Student: The target is a bacterial HTH arsR-type domain-containing protein: MTTDQLSATFAALADPTRRAILARLATGEASVNELAEPFPVSLQAVSKHLKVLERAGLISRSRTAQWRPCRLEAAPLGDVSAWVERYRRFWEGGFDRMEEHLAELQKGEHDA

The starting design is an 80-residue minibinder: MTKEEKLAELERLAAEAMARADKYPENSPEYRAIFDALFRKVEEIMGIDPEELKKNVPDYEILYDIVSAEIEDLRKEVAA

In silico complex, binder last:
Amino acid sequence: MTTDQLSATFAALADPTRRAILARLATGEASVNELAEPFPVSLQAVSKHLKVLERAGLISRSRTAQWRPCRLEAAPLGDVSAWVERYRRFWEGGFDRMEEHLAELQKGEHDA
Amino acid sequence: MTKEEKLAELERLAAEAMARADKYPENSPEYRAIFDALFRKVEEIMGIDPEELKKNVPDYEILYDIVSAEIEDLRKEVAA
Repeated sequence: MTTDQLSATFAALADPTRRAILARLATGEASVNELAEPFPVSLQAVSKHLKVLERAGLISRSRTAQWRPCRLEAAPLGDVSAWVERYRRFWEGGFDRMEEHLAELQKGEHDA
Repeated sequence: MTKEEKLAELERLAAEAMARADKYPENSPEYRAIFDALFRKVEEIMGIDPEELKKNVPDYEILYDIVSAEIEDLRKEVAA
């Protein structure tokens, strides 16, 4: 069964431990030992989480550095952001402000 | 061996293994042979049962993560 890249990204993000790992990597690269320290799960479990993230393209790991540190790869998050953007108007502030923007865009007829 | 001597030897062996393995595809026979040799030495120096280590962790990347964490724990003990 084939999973498209966006689905793989959402599946990888649907775990709080994996999201916490990404949050840590947003502040700098880290080894698996460093990433596992704050979690109540085994290092083997964290290493499996890292493989899921790597397969989704959300992290990269050094092949040549001794401890194979992990780095955040944000490009798939850009795809998630683009997908979510289609619905941004439904949570953006005040109805009057949103209504004003829609009226101007409808006049232009170029905003899909 | 002292803890300091164990740490120095383990770090040397791990660095050599990574450097040698770099020229082979991940999980190729050559890659696995290099890491099998490393893991035997780590088990010998650390006093770990070699069959137990491999039995529960079939993926060489996950196994290396576990081994690297053990070495890091030793480094913390040496620094303490």

Where do they meet?

Tutor: All structures and binding changes here are computed predictions, not laboratory measurements. The binder's fourth helix lies across the target's helical residues Val32, Asn33, Leu43, Ser47, Lys48 and Lys51, and reaches Arg61 on a strand. Its first and fourth helices share a target loop carrying Arg63, Thr64, Gln66, Trp67 and Arg68. The site mixes positive charges with nonpolar patches.

Student: What comes of changing serine 68 to arginine and glutamate 72 to glutamine, in the binder's fourth helix?

Tutor: That variant is predicted to bind worse. Ser68 originally touches target Trp67, and Glu72 target Asn33, but the variant cannot be placed reliably. Making the binder more positive may suit this basic site poorly.

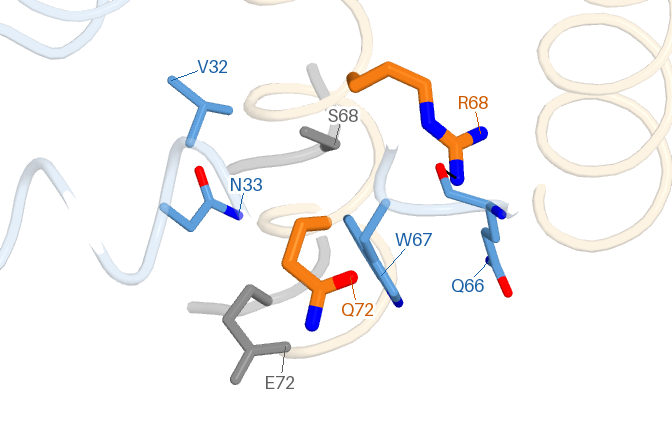
Serine 68 to arginine and glutamate 72 to glutamine, with old side chains gray, new ones orange, and target Asn33 and Trp67 blue. Each close-up shows one of several predicted models, with close polar atoms joined by dashes; the description keeps to bonds found in a majority of the models.

Student: And isoleucine 66 to serine with isoleucine 71 to valine?

Tutor: Predicted binding is worse, so the starting design remains the incumbent, the best so far. The isoleucines rest on target Leu43 and Trp67, respectively. The new contacts are uncertain, but smaller side chains probably cover less of those nonpolar surfaces.

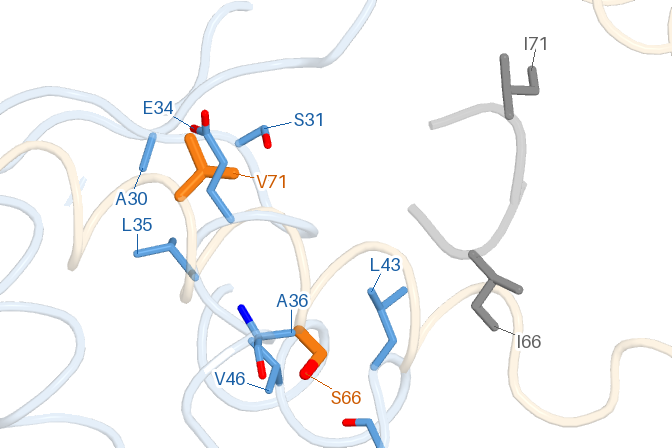
Isoleucine 66 to serine and isoleucine 71 to valine, overlaid on the incumbent's pose, with target Leu35 and Leu43.

Student: How about aspartate 59 to valine and isoleucine 62 to threonine?

Tutor: This pair is also expected to bind worse. Asp59, in the loop before the fourth helix, forms a salt bridge with target Lys51, while Ile62 nestles against target Ser47, Lys48 and Lys51. No clear arrangement emerges afterward, perhaps because both charge pairing and nonpolar contact suffer.

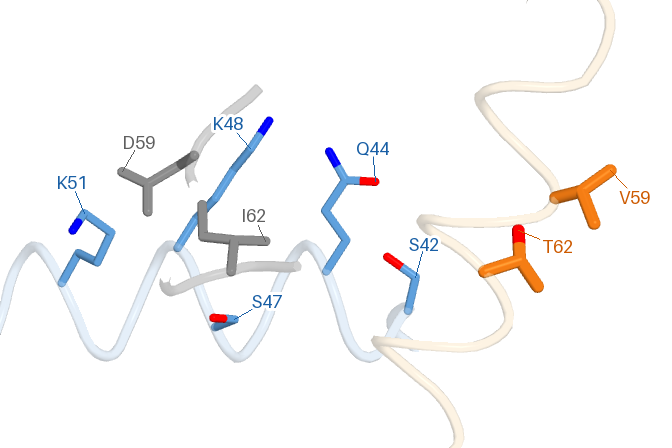
Aspartate 59 to valine and isoleucine 62 to threonine, overlaid on the incumbent's pose, with target Ser47, Lys48 and Lys51.

Student: What about serine 68 to methionine with glutamate 72 to aspartate?

Tutor: It is predicted to bind better and becomes the incumbent. Met68 reaches target Gln66 as well as Trp67, and Asp72 touches target Trp67 as well as Asn33. Flexible methionine plausibly fills space beside the loop, while aspartate keeps the charge on a shorter arm, though neither can take sole credit. Elsewhere, binder Glu26 gains a salt bridge to target Lys51, and binder Ile66 leaves target Leu43.

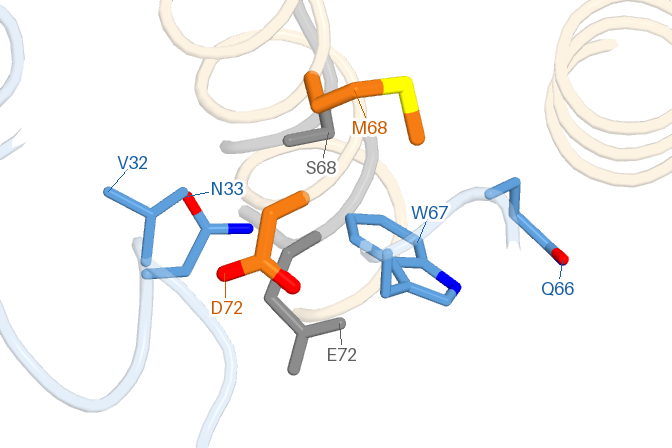
Serine 68 to methionine and glutamate 72 to aspartate, with target Asn33, Gln66 and Trp67.

Student: From there, aspartate 65 to tyrosine and methionine 68 to tryptophan?

Tutor: Modelled binding is far worse. Asp65 touches target Val32, hydrogen-bonds to Ser47 and pairs with Arg61. Tyrosine removes its charge, and two bulky rings may crowd the interface, although the variant's placement is unresolved.

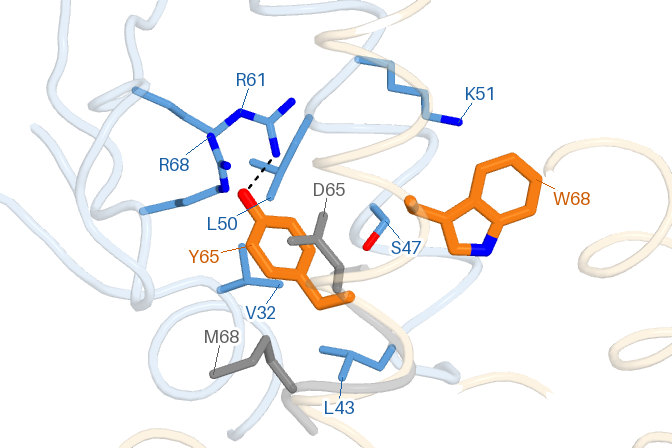
Aspartate 65 to tyrosine and methionine 68 to tryptophan, with target Val32, Ser47 and Arg61.

Student: And isoleucine 66 to methionine with aspartate 73 to asparagine?

Tutor: The prediction is better binding, and both replacements carry forward. Binder position 66 lies against target Gln44 before and after, and position 73 has no lasting partner in either case, so the contacts don't explain the gain.

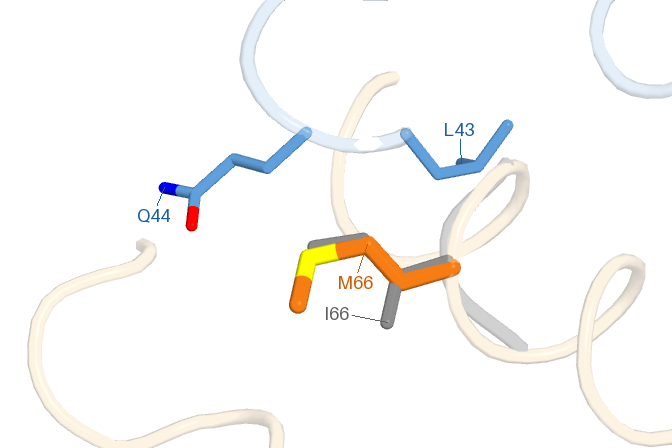
Isoleucine 66 to methionine, with target Leu43 and Gln44.

Student: What of asparagine 56 to aspartate, in the third helix, with aspartate 59 to glutamate?

Tutor: That is predicted to bind far worse. Yet Asp56 turns a glancing contact with target Gln44 into a backbone hydrogen bond, and Glu59 pairs with target Arg55 as well as Lys51. Meanwhile, binder Glu11 loses its contact with target Gln66 and the hydrogen bond it makes to Trp67 in the incumbent. Those losses may outweigh the local gains.

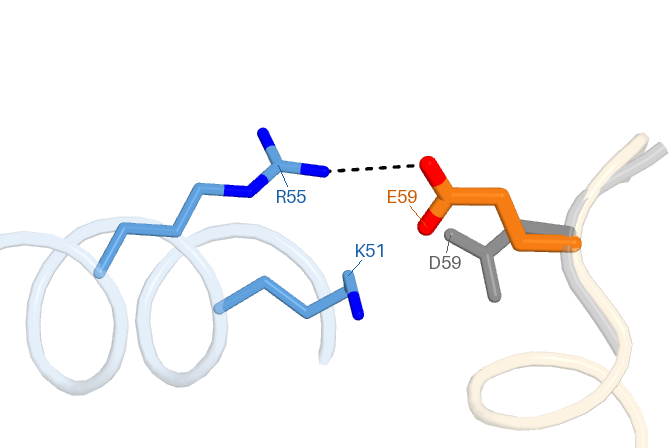
Aspartate 59 to glutamate, with target Lys51 and Arg55.

Student: How does aspartate 22 to serine fare with tyrosine 24 to aspartate?

Tutor: Far worse, by the prediction. Asp22, in the first helix, forms a salt bridge with target Arg63 that serine cannot replace; loop position 24 has no stable contact either way. Binder Glu11 again loses those loop contacts, and Glu26 its bridge to target Lys51, suggesting the disturbance spreads.

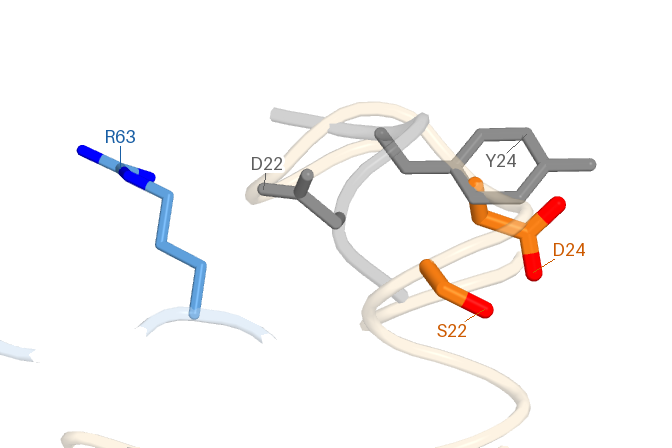
Aspartate 22 to serine and tyrosine 24 to aspartate, with target Arg63.

Student: And glutamate 11 to proline with arginine 75 to glutamate?

Tutor: Binding is expected to be much worse. Both original residues touch target Trp67, from the first and fourth helices, and the variant has no dependable placement. Proline cannot supply Glu11's hydrogen bond and may distort the helix, while glutamate may cover the ring less well than arginine.

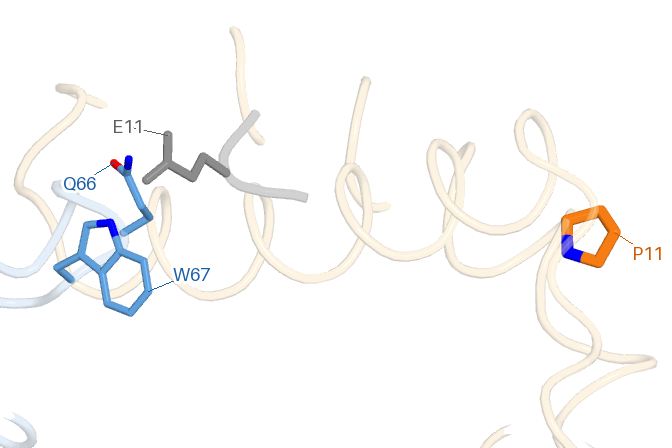
Glutamate 11 to proline, overlaid on the incumbent's pose, with target Gln66 and Trp67.

Student: What about methionine 68 to leucine and arginine 75 to isoleucine?

Tutor: This variant is predicted to bind far worse. Met68 and Arg75 both lay long, unbranched chains against target Trp67. The new geometry is uncertain, but shorter, branched residues may lack the necessary reach.

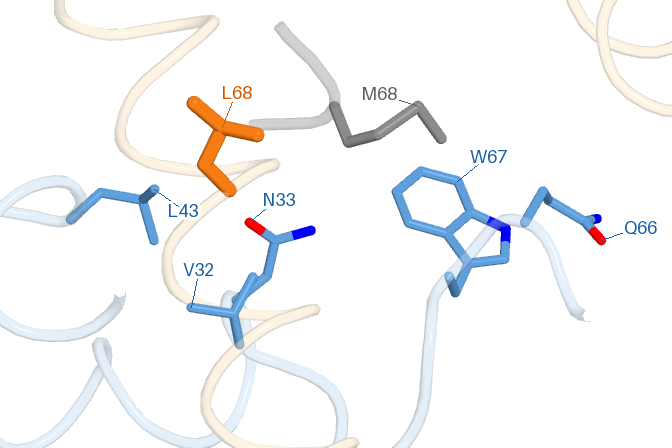
Methionine 68 to leucine, overlaid on the incumbent's pose, with target Gln66 and Trp67.

Student: Alanine 14 to threonine, together with aspartate 72 to glutamine?

Tutor: Computed binding is much worse. Ala14, in the first helix, sits against target Gln66, and Asp72 against target Asn33 and Trp67. Threonine might crowd the loop, and glutamine removes a charge, but there is no trustworthy arrangement to confirm either cause.

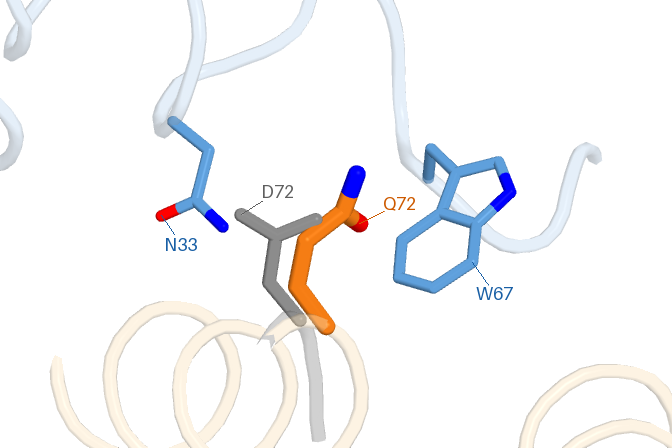
Aspartate 72 to glutamine, with target Asn33 and Trp67.

Student: How about methionine 68 to valine and arginine 75 to valine?

Tutor: The pair is predicted to bind far worse, with no settled placement. Valine is probably too short to reproduce the contacts with target Gln66 and Trp67, and its branching near the backbone generally suits helices poorly.

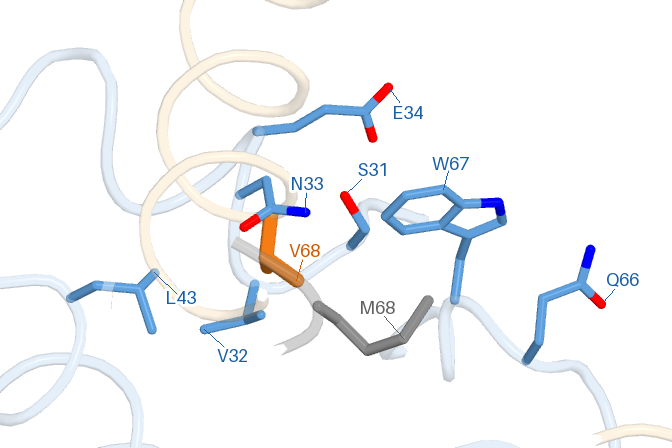
Methionine 68 to valine, overlaid on the incumbent's pose, with target Asn33, Gln66 and Trp67.

Student: And tyrosine 64 to threonine with aspartate 72 to leucine?

Tutor: Much worse binding is predicted. Binder Tyr64 hydrogen-bonds to the backbone of target Gln66 and leans on target Arg68; threonine does neither. Leu72 retains aspartate's neighbours, while binder Glu11 loses its hydrogen bond to target Trp67. Losing tyrosine's reach is a plausible cause, though the missing charge may matter too.

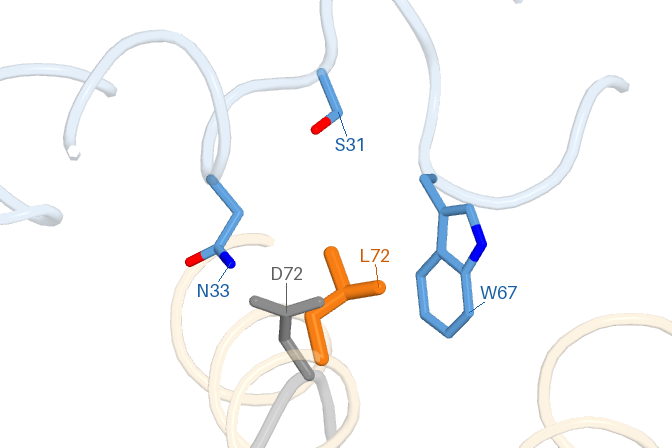
Aspartate 72 to leucine, with target Asn33 and Trp67.

Student: What happens with aspartate 59 to glutamate and aspartate 65 to serine?

Tutor: That variant is modelled to bind far worse, and its contacts are unclear. Glutamate keeps the charge that pairs with target Lys51, but serine cannot form Asp65's salt bridge to target Arg61. Either may contribute, since Glu59 also appears in an earlier setback.

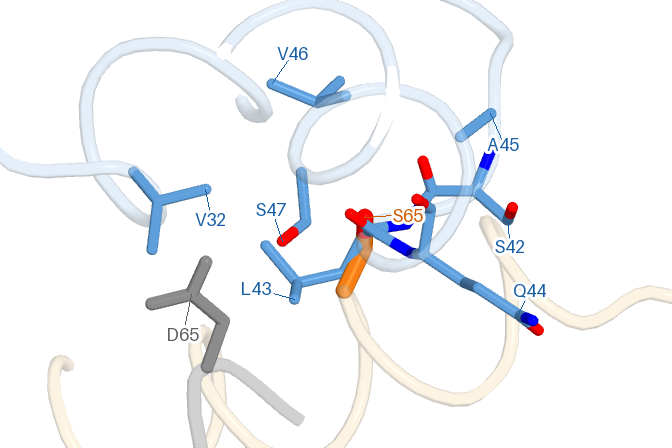
Aspartate 65 to serine, overlaid on the incumbent's pose, with target Val32 and Ser47.

Student: And valine 57 to threonine with proline 58 to glutamate?

Tutor: This is predicted to bind better and becomes the incumbent. Position 57 only grazes target Gln44 before and after, and position 58 has no regular partner. Nearby, binder Asn56 gains a backbone hydrogen bond to Gln44. Perhaps the altered loop settles differently, making the benefit indirect.

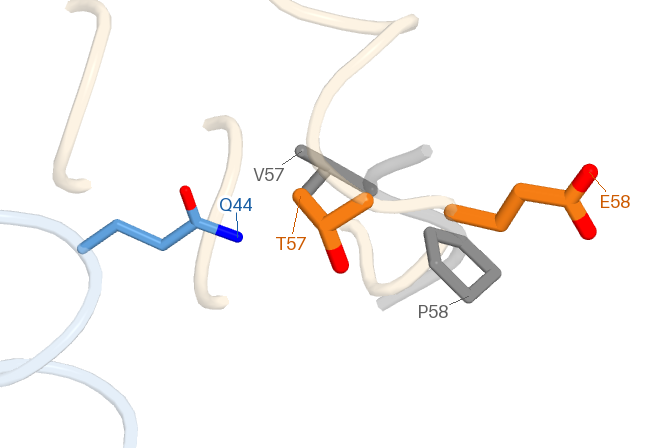
Valine 57 to threonine and proline 58 to glutamate, with target Gln44.

Student: What about aspartate 22 to tyrosine and aspartate 65 to glutamine?

Tutor: Expected binding is far worse. The aspartates pair with target Arg63 and Arg61, respectively. Neutral replacements cannot keep those salt bridges, which may be why no convincing complex emerges.

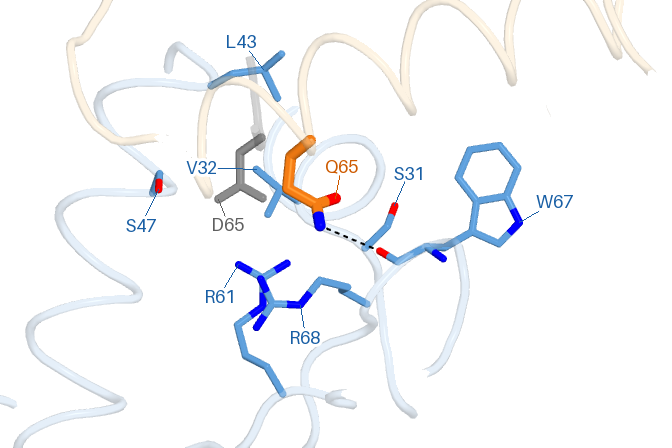
Aspartate 65 to glutamine, with target Val32, Ser47 and Arg61.

Student: Methionine 66 to tyrosine, along with lysine 76 to histidine?

Tutor: It is predicted to bind much worse. Tyrosine gives up methionine's contact with target Gln44 and merely brushes Leu43, while histidine loses Lys76's salt bridge to target Glu37. Binder Glu11 also parts from target Trp67, and Glu26 loses its bridge to target Lys51. The ring at 66 may fit poorly, and histidine is shorter than lysine and mostly neutral.

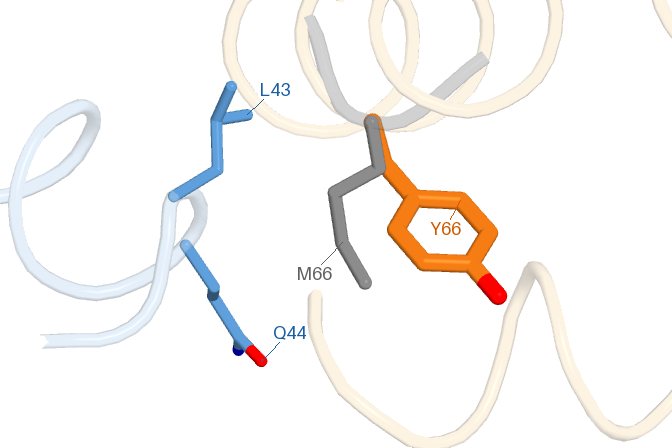
Methionine 66 to tyrosine, with target Leu43 and Gln44.

Student: How about glutamate 11 to arginine and isoleucine 62 to asparagine?

Tutor: The computed result is far worse binding, without a reliable placement. Arginine may disrupt Glu11's hydrogen bond to target Trp67, and polar asparagine seems a poor substitute for isoleucine against target Lys48 and Lys51, whose stems are nonpolar.

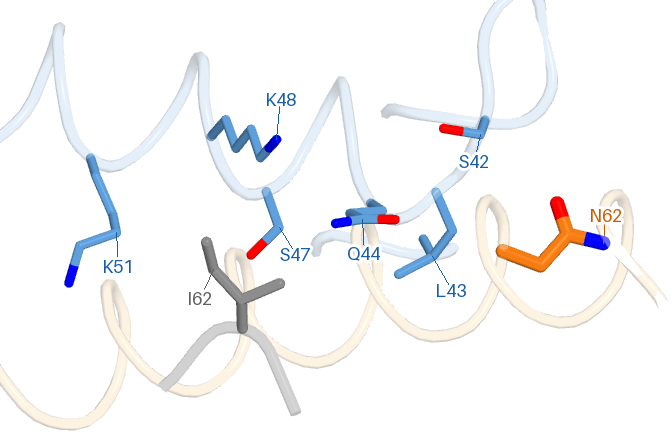
Isoleucine 62 to asparagine, overlaid on the incumbent's pose, with target Ser47, Lys48 and Lys51.

Student: And aspartate 59 to glutamine with methionine 68 to aspartate?

Tutor: That is predicted to bind far worse. Glutamine lacks the charge for target Lys51, and aspartate puts a short, charged group where methionine meets target Gln66 and Trp67. Both plausibly hurt, though the new contacts cannot be established.

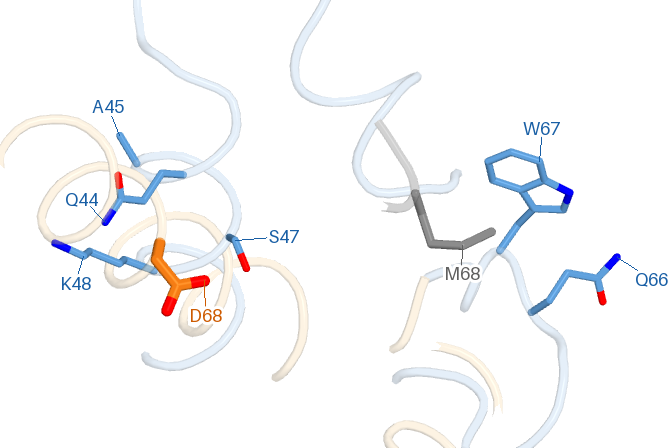
Methionine 68 to aspartate, overlaid on the incumbent's pose, with target Gln66 and Trp67.

Student: Which design is best overall?

Tutor: The incumbent, with this sequence: MTKEEKLAELERLAAEAMARADKYPENSPEYRAIFDALFRKVEEIMGIDPEELKKNTEDYEILYDMVMAEIDNLRKEVAA

It carries Thr57, Glu58, Met66, Met68, Asp72 and Asn73. It is predicted to bind far better than the start, with a confidently modelled interface.

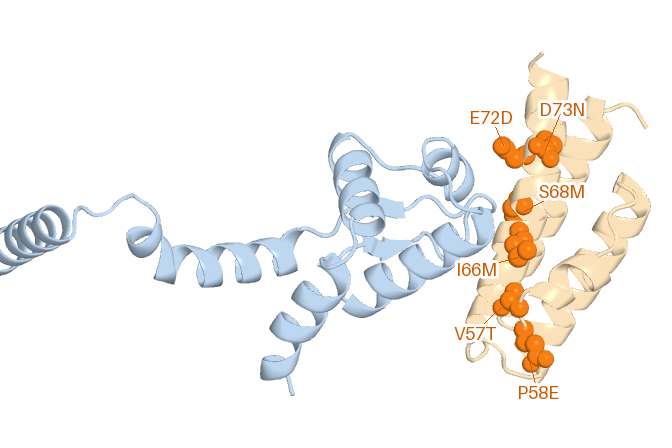
The final complex, with the target pale blue, the binder pale orange, and side chains that differ from the start as orange spheres.

Student: So what does this target want from a binder?

Tutor: The replacements come in pairs, so individual preferences are inferences. The predictions favor acidic binder residues facing the target's positive charges: Asp22 for Arg63, Asp65 for Arg61, and Glu26, Asp59 and Glu61 around Lys51. Binder Lys76 supplies the opposite pairing with target Glu37.

They also favor enclosing the target's Gln66 and Trp67, with hydrogen bonds from binder Glu11 and Tyr64, long flexible side chains at Met68 and Arg75, nonpolar Ile71 and a short acid at Asp72. Against the target's helical surface, they favor nonpolar Ile62 and flexible Met66. The binder loop at 57 and 58 can matter despite little direct contact.

The predictions argue against neutralizing the interface acids, shrinking binder positions 62, 64 or 75, putting proline in the first helix, or introducing rings at 65, 66 or 68. Even mild replacements, such as glutamate at 59 or leucine at 68, appear only in variants predicted to bind far worse, so length and shape seem to matter alongside charge.